The target is the SCP2 sterol-binding domain-containing protein from Pallidibacillus.

Target sequence: MIDTARLKKTLVNHKFRALLFPNESTYLKIKTKDQLFTIRLSKECIEIIDNWEGTSDVVLSGDSTVLNEILYGHMKLQDAKELNSIIVEGSFRHQLMMEAILWFNQKLPLTSQ

Starting nanobody, numbered sequentially along the chain: QVQLQESGGGLVQAGSSLRLACAATGSISSIDIMGWYRQAPGKQRGMVAIINSDGNTVYADSVKGRFTISRDNAKNTVYLQMNSLKPEDTATYYCHAIRFPDEPPPGGNYRYWGQGTQVTVSS

The predicted pose of the binder on its target:
């Protein structure tokens, strides 16, 4: 449902990486019914981690169709949260930082069936 | 409330320089991202330059090498030094600011726009 290799490629090549990405690693956990993975994000390191056991700074839980819209900048994170389309955990500051990063990601065509 | 006040616009000849300033005032402690957007008549508003609190910057391709953004974090003020101005730089220039607050603010306001300052470059 979520193509993690494609997602990682867009984040590595993010136009605003130097401006928007944190200096220290920030951990974004993604939960769907079929997938669980964590994205480590910083200016210098972007990784997909399948079994991260540490603290996550933001957790996004929901349907993979809605999460793809958020991850590729077709829908703002706060709009999806207000519509109850996903569950968002994490400090408000971390949520806004993630929203900025994801909103300005490459708006690739959604491949959902 | 946060208010953004632009200054430094005007009418100049091509090849001239201008320096825009934008000060954020009101009940805020800090601003995470500040920048400049511009809009010419009949065009969409576009990013010119943005800068974060660490001094990292992004520029529109059309202004790279001619414009320099800077900020004074203590004063919550952003500057745009515009050199080698061209007639195509003619636009209303808008200050923009984004906060990443720790708590949802009353009224939900964490993104701000100034009212704009006119820059007109004659040939």
């Amino acid at each position: 449902m979520i193509d993690t290799a494609r997602l990682k490629k867009t984040l590595v090549n993010h136009k605003f990486r130097a401006l928007l990405f944190p200096n220290e690693s920030t951990y974004l956990k993604i939960k769907t019914k079929d997938q669980l993975f964590t994205i480590r994000l910083s200016k210098e390191c972007i990784e997909i981690i399948d079994n991260w056991e540490g603290t996550s700074d933001v957790v996004l839980s929901g349907d993979s169709t809605v999460l793809n819209e958020i991850l590729y900048g077709h829908m703002k994170l706060q709009d999806a949260k207000e519509l109850n389309s996903i569950i968002v955990e994490g400090s408000f500051r971390h949520q806004l930082m993630m929203e900025a990063i994801l909103w300005f990601n490459q708006k690739l065509p959604l491949t959902s069936q | 409330q946060v208010q953004l006040q632009e200054s430094g616009g005007g009418l100049v000849q091509a090849g001239s320089s201008l320096r825009l300033a934008c000060a954020a005032t009101g009940s805020i402690s800090s601003i995470d991202i500040m920048g400049w957007y511009r809009q010419a008549p009949g065009k969409q508003r576009g990013m010119v330059a943005i800068i974060n609190s660490d001094g990292n910057t992004v520029y529109a391709d059309s202004v790279k090498g001619r414009f320099t953004i800077s900020r004074d974090n203590a004063k919550n003020t952003v500057y745009l030094q515009m050199n080698s101005l061209k007639p195509e730089d003619t636009a209303t220039y808008y200050c923009h600011a984004i906060r990443f607050p720790d708590e949802p603010p009353p009224g939900g306001n964490y993104r701000y726009w100034g009212q704009g300052t006119q820059v007109t470059v004659s040939s």

All structures and binding outcomes here are computed predictions, not measurements.

## P101N

P101, in the binder's CDR3, rests against target F92 and L96 and makes a backbone-to-backbone hydrogen bond with target R93. How does P101N change binding?

It sharply erodes predicted binding, and the mutant cannot be placed reliably on the target. Proline probably both stiffens the loop and covers a hydrophobic patch, and flexible, polar asparagine does neither well. The starting design remains the running best.

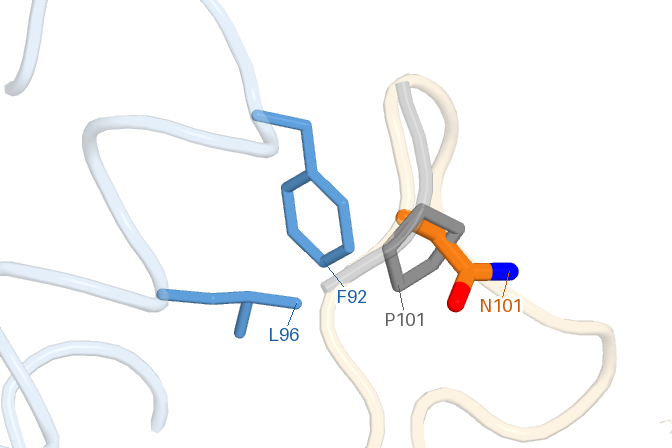
P101N beside target F92 and L96, with the old side chain gray, the new one orange and target residues blue. These views use one predicted model apiece and draw its polar contacts as dashes; the text counts only contacts that most of the models share.

## F100P and R111L

In CDR3, F100 lies against target R93, L96, M97 and A100, and its backbone hydrogen-bonds to R93. Binder R111 forms a salt bridge with target E99 but sits near the like charge of K76. Do F100P and R111L make this a weaker binder?

Yes, far weaker in the prediction, with no dependable pose. Proline lacks the aromatic ring's reach and leucine cannot form a salt bridge, so either edit could be responsible.

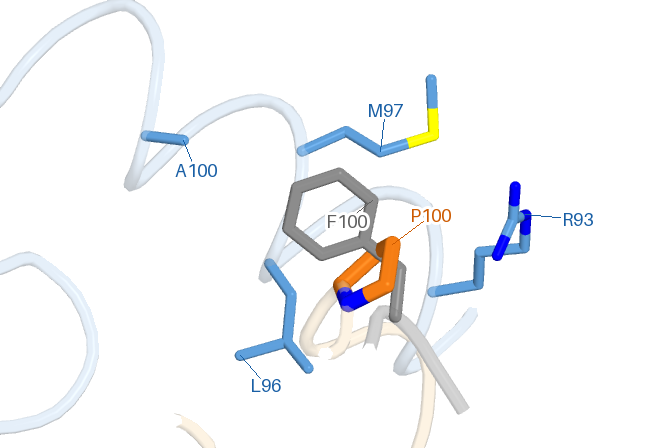
F100P overlaid on the running best's pose, with target R93, L96, M97 and A100.

## D32S and V58A

D32 in CDR1 forms a salt bridge with target R93, while V58 in CDR2 touches target F16 and L19. Do D32S and V58A make the binder stickier?

No, it is predicted to be much less sticky, and its placement is uncertain. Removing a charge and trimming a hydrophobic side chain may both hurt, but this mutant cannot separate them.

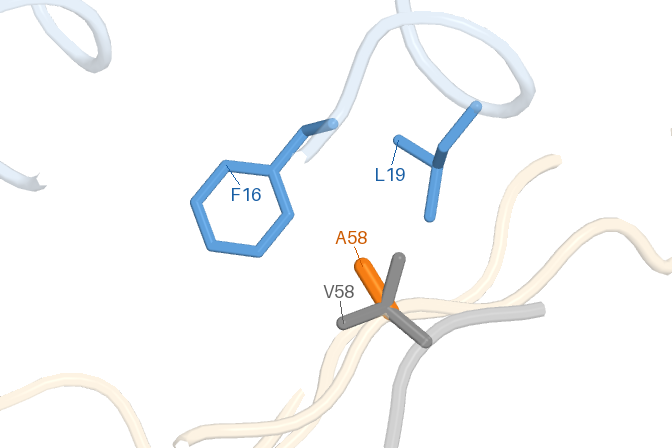
V58A with target F16 and L19.

## N56M and E103W

N56 in CDR2 touches target A18 and hydrogen-bonds to K43, whereas E103 in CDR3 only grazes target F92. Do N56M and E103W improve complementarity at the interface?

No, modelled binding worsens greatly and no clear pose emerges. Methionine is a poor partner for lysine's charged tip, and bulky tryptophan might also disturb the loop.

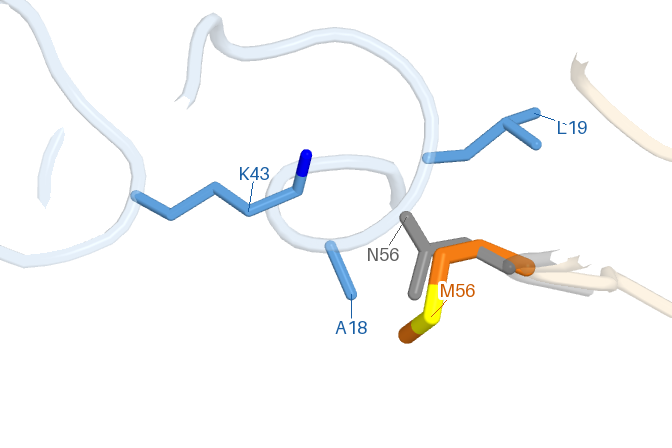
N56M with target A18, L19 and K43.

## E103D

Consider binder E103 alone, with its faint contact to target F92. What does E103D, which keeps the charge and removes one carbon, do to binding?

It erodes predicted binding and leaves the pose in doubt. So marginal a contact does not explain the loss, and an effect on loop shape is only a guess.

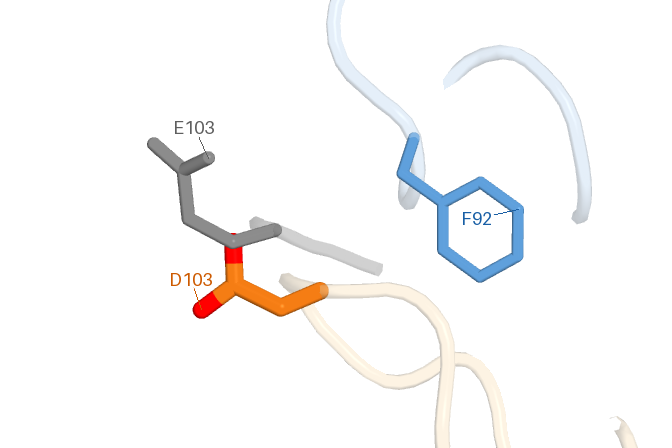
E103D with target F92.

## I51W and F100D

I51 in CDR2 just brushes target L19, while binder F100 spans target R93, L96, M97 and A100. Do I51W and F100D weaken the binder?

Yes, its computed binding is far weaker, with no trustworthy placement. Although R93 is nearby, aspartate would bring a charge onto a mostly hydrophobic surface. Tryptophan could separately crowd the base of CDR2.

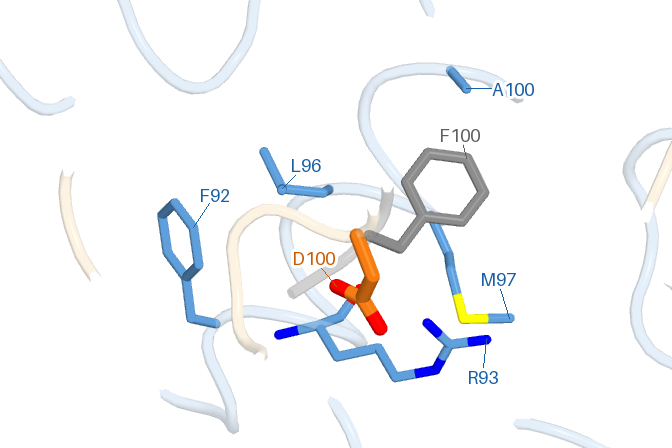
F100D overlaid on the running best's pose, with target F92, R93, L96, M97 and A100.

## D32N and P101R

Binder D32 pairs with the charge of target R93, and binder P101 covers target F92 and L96. Do D32N and P101R give a stickier binder?

No, the expectation is a far less sticky one, without a settled pose. The edits remove a negative charge and add a positive one near R93, which may repel it. Losing proline could be enough by itself, as P101N suggests.

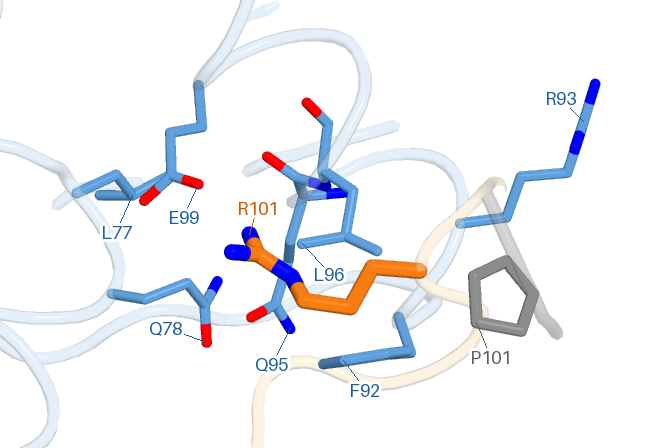
P101R overlaid on the running best's pose, with target L77, Q78, F92, R93, Q95, L96 and E99.

## N52M and F100N

N52 in CDR2 hydrogen-bonds to the backbone of target L19, and binder F100 sits on the patch around target L96 and M97. Do N52M and F100N improve the fit?

No, predicted binding falls steeply and the pose is unresolved. Methionine is ill suited to that hydrogen bond, and asparagine offers little hydrophobic surface, so both sites probably lose something.

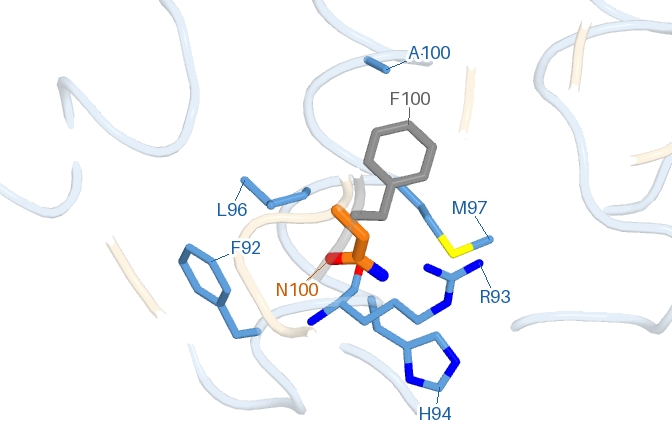
F100N overlaid on the running best's pose, with target F92, R93, H94, L96, M97 and A100.

## F100H

Now binder F100, with its contacts to target R93, L96, M97 and A100, changes alone. How does F100H, which keeps an aromatic ring, affect binding?

It severely erodes modelled binding, and the mutant has no reliable position. This isolates the importance of F100. Histidine is smaller and more polar, so the patch seems to need hydrophobic bulk as well as a flat ring.

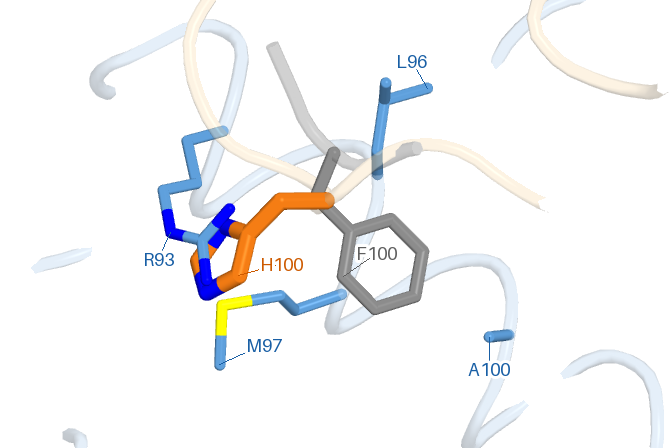
F100H overlaid on the running best's pose, with target R93, L96, M97 and A100.

## N52D and F100Y

Binder N52 bonds to the backbone of target L19, and the ring of binder F100 meets target L96, M97 and A100. Is the binder weaker with N52D and F100Y?

Yes, it is predicted to be much weaker, with an uncertain pose. Aspartate cannot donate a hydrogen bond as asparagine can, and tyrosine's hydroxyl may fit the hydrophobic patch poorly. Neither edit can be singled out.

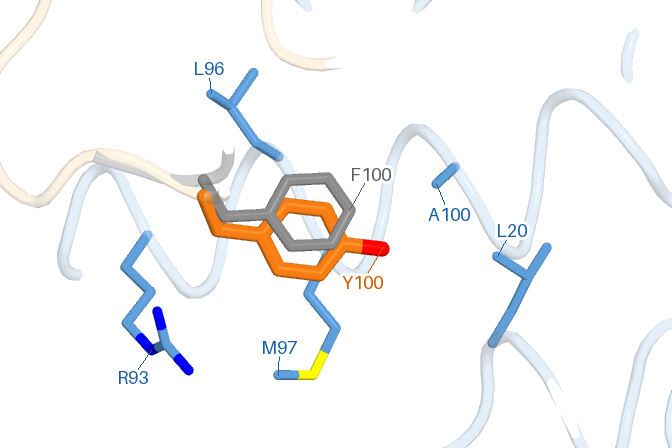
F100Y with target L20, R93, L96, M97 and A100.

## N56D and Y110I

Binder N56 touches target A18 and hydrogen-bonds to K43, while Y110 in CDR3 leans on target F92 and L96. Do N56D and Y110I make the binder stickier?

Yes, the prediction is stickier. D56 keeps the A18 contact and forms a salt bridge with K43. I110 retains L96 but gives up F92, and binder I33 loses its contact with target L19. The new charge pair is a plausible source of the gain, though isoleucine may contribute. Both edits carry forward into the new running best.

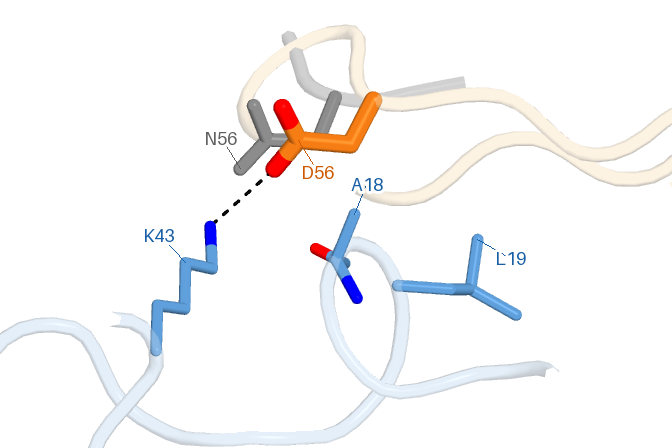
N56D with target A18, L19 and K43.

## F100Q and P101I

In the running best, F100 and P101 together cover target F92, R93, L96, M97 and A100. Do F100Q and P101I improve complementarity?

No, computed binding is far worse, and no convincing pose is found. Glutamine is polar, and isoleucine, though hydrophobic, cannot constrain the backbone as proline does. Either change could unseat the loop.

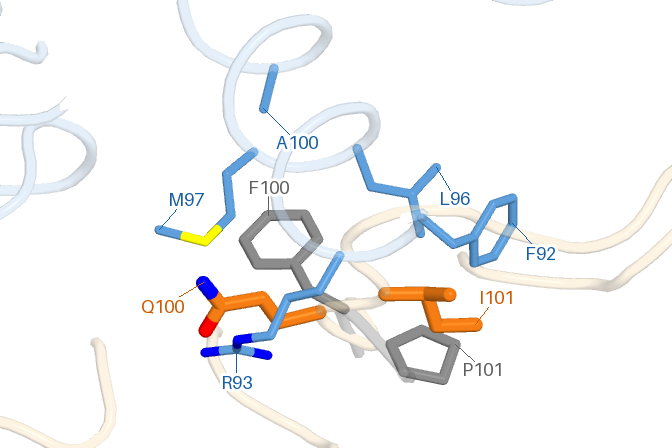
F100Q and P101I overlaid on the running best's pose, with target F92, R93, L96, M97 and A100.

## D56L

Binder D56 touches target A18 and pairs with K43. How does D56L, similar in shape but hydrophobic, change binding?

It greatly erodes predicted binding and makes the placement unreliable. Asparagine and aspartate both support a pose here, while leucine does not, and neither did the mutant containing methionine. K43 apparently wants a polar partner.

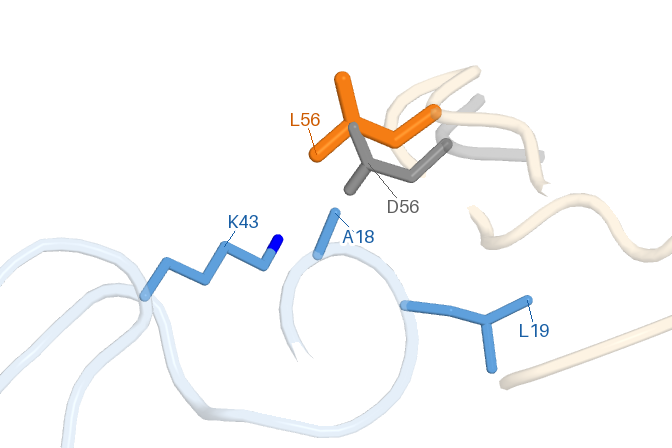
D56L with target A18, L19 and K43.

## D102E and E103R

In CDR3, D102 only skims target F92 and R93, and E103 skims F92. Do D102E and E103R make a weaker binder?

No, a stronger one is predicted. E102 now lies against R93, while R103 still makes only slight contact with F92. Glutamate's extra reach may help, although no salt bridge appears, and the charge reversal at 103 could matter too. Both edits join the running best.

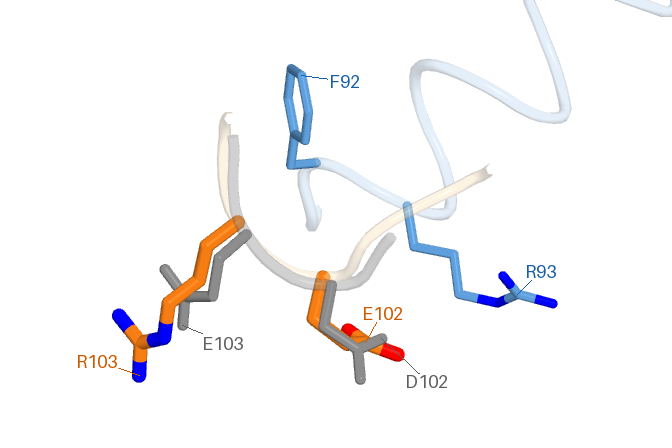
D102E and E103R with target F92 and R93.

## I50L

In the running best, I50 of CDR2 touches target F16 and L19. Does I50L make the binder stickier?

Yes, it is modelled as stickier. L50 keeps L19 but loses F16, so the contacts do not explain the gain. Leucine's different branching may simply settle better here. This mutant becomes the running best.

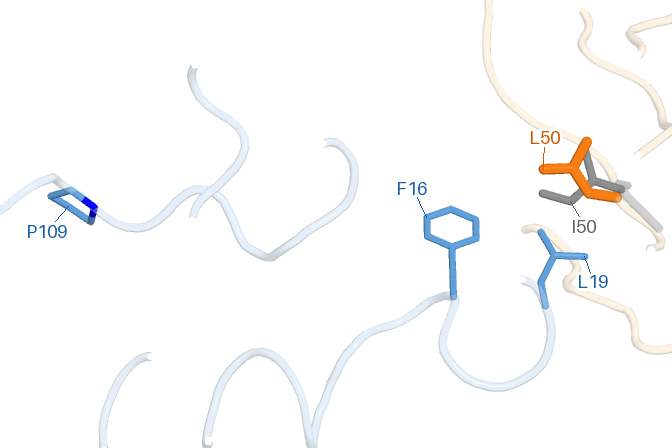
I50L with target F16, L19 and P109.

## E102K and I110L

Binder E102 rests against target R93, and binder I110 against target L96. Do E102K and I110L improve the match between the surfaces?

No, predicted binding worsens. K102 only grazes F92 and R93, L110 keeps L96, and binder P101 loses contact with F92. Repulsion between lysine and R93 may shift the loop, though leucine could share the blame. Neither edit is kept.

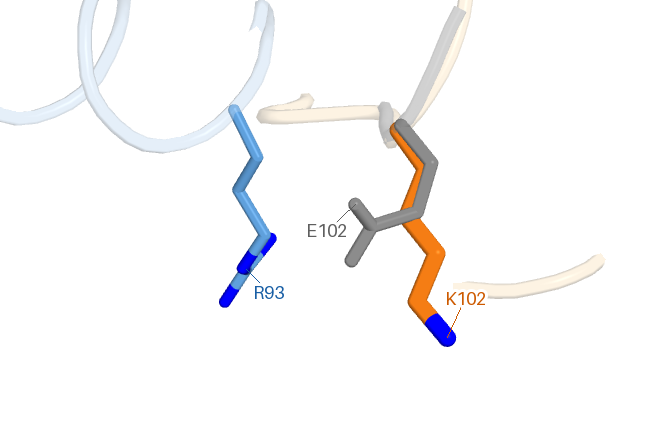
E102K with target R93.

## D32E and V58S

Binder D32 makes a salt bridge with target R93, and binder V58 touches target F16 and L19. What do D32E and V58S do to binding?

They erode predicted binding. E32 keeps the salt bridge and S58 still touches both residues, so no lost partner accounts for the decline. Serine may suit those hydrophobic neighbors less well, or the longer glutamate may pair less comfortably. The running best stands.

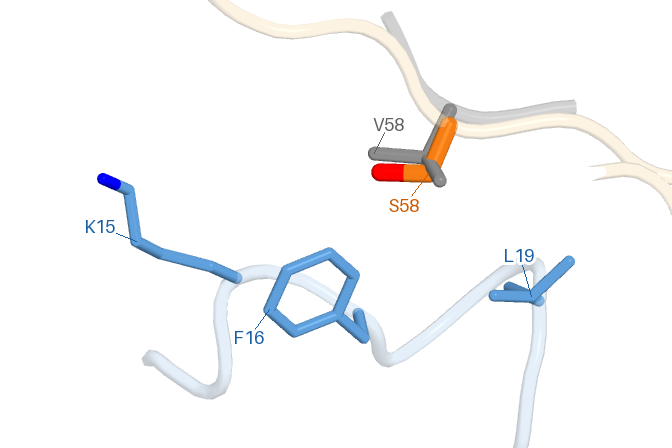
V58S with target K15, F16 and L19.

## What the predictions favor

The best design overall carries I50L, N56D, D102E, E103R and Y110I. It is predicted to bind far better than the start, with a confidently modelled interface.

Final sequence: QVQLQESGGGLVQAGSSLRLACAATGSISSIDIMGWYRQAPGKQRGMVALINSDGDTVYADSVKGRFTISRDNAKNTVYLQMNSLKPEDTATYYCHAIRFPERPPPGGNIRYWGQGTQVTVSS

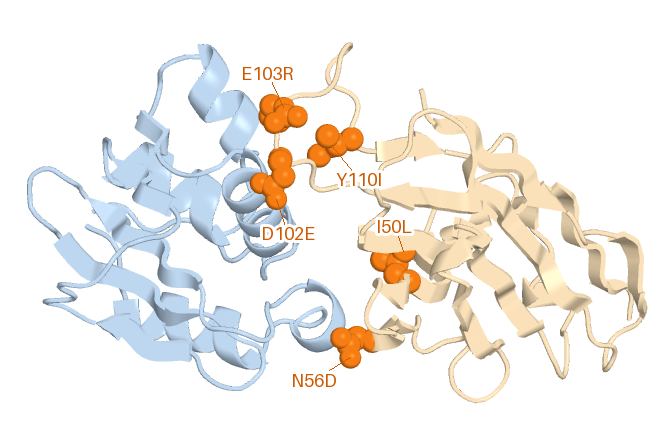
The final complex, with the target pale blue, the binder pale orange and side chains that differ from the start as orange spheres.

The predictions favor covering two hydrophobic patches. On the target helix bearing F92, L96, M97 and A100, the binder uses phenylalanine at 100 and proline at 101, both bonded to R93 through the backbone, with support from P104 and I110. On target F16 and L19, it uses the hydrophobic M47 of the framework, L50 and V58.

Around these patches, the favored design matches polar groups. Binder D32 and E102 meet target R93, D56 pairs with K43, and R111 pairs with E99 despite nearby K76. Binder N52 hydrogen-bonds to the backbone of target L19, and D54 to N23.

The clearest things to avoid, each tested alone, are histidine at binder position 100, asparagine at 101, leucine at 56 and aspartate at 103. Paired edits also caution against other replacements at 100 and 101, changes at 32 and 52, smaller side chains at 58 and a positive charge at 102 beside target R93.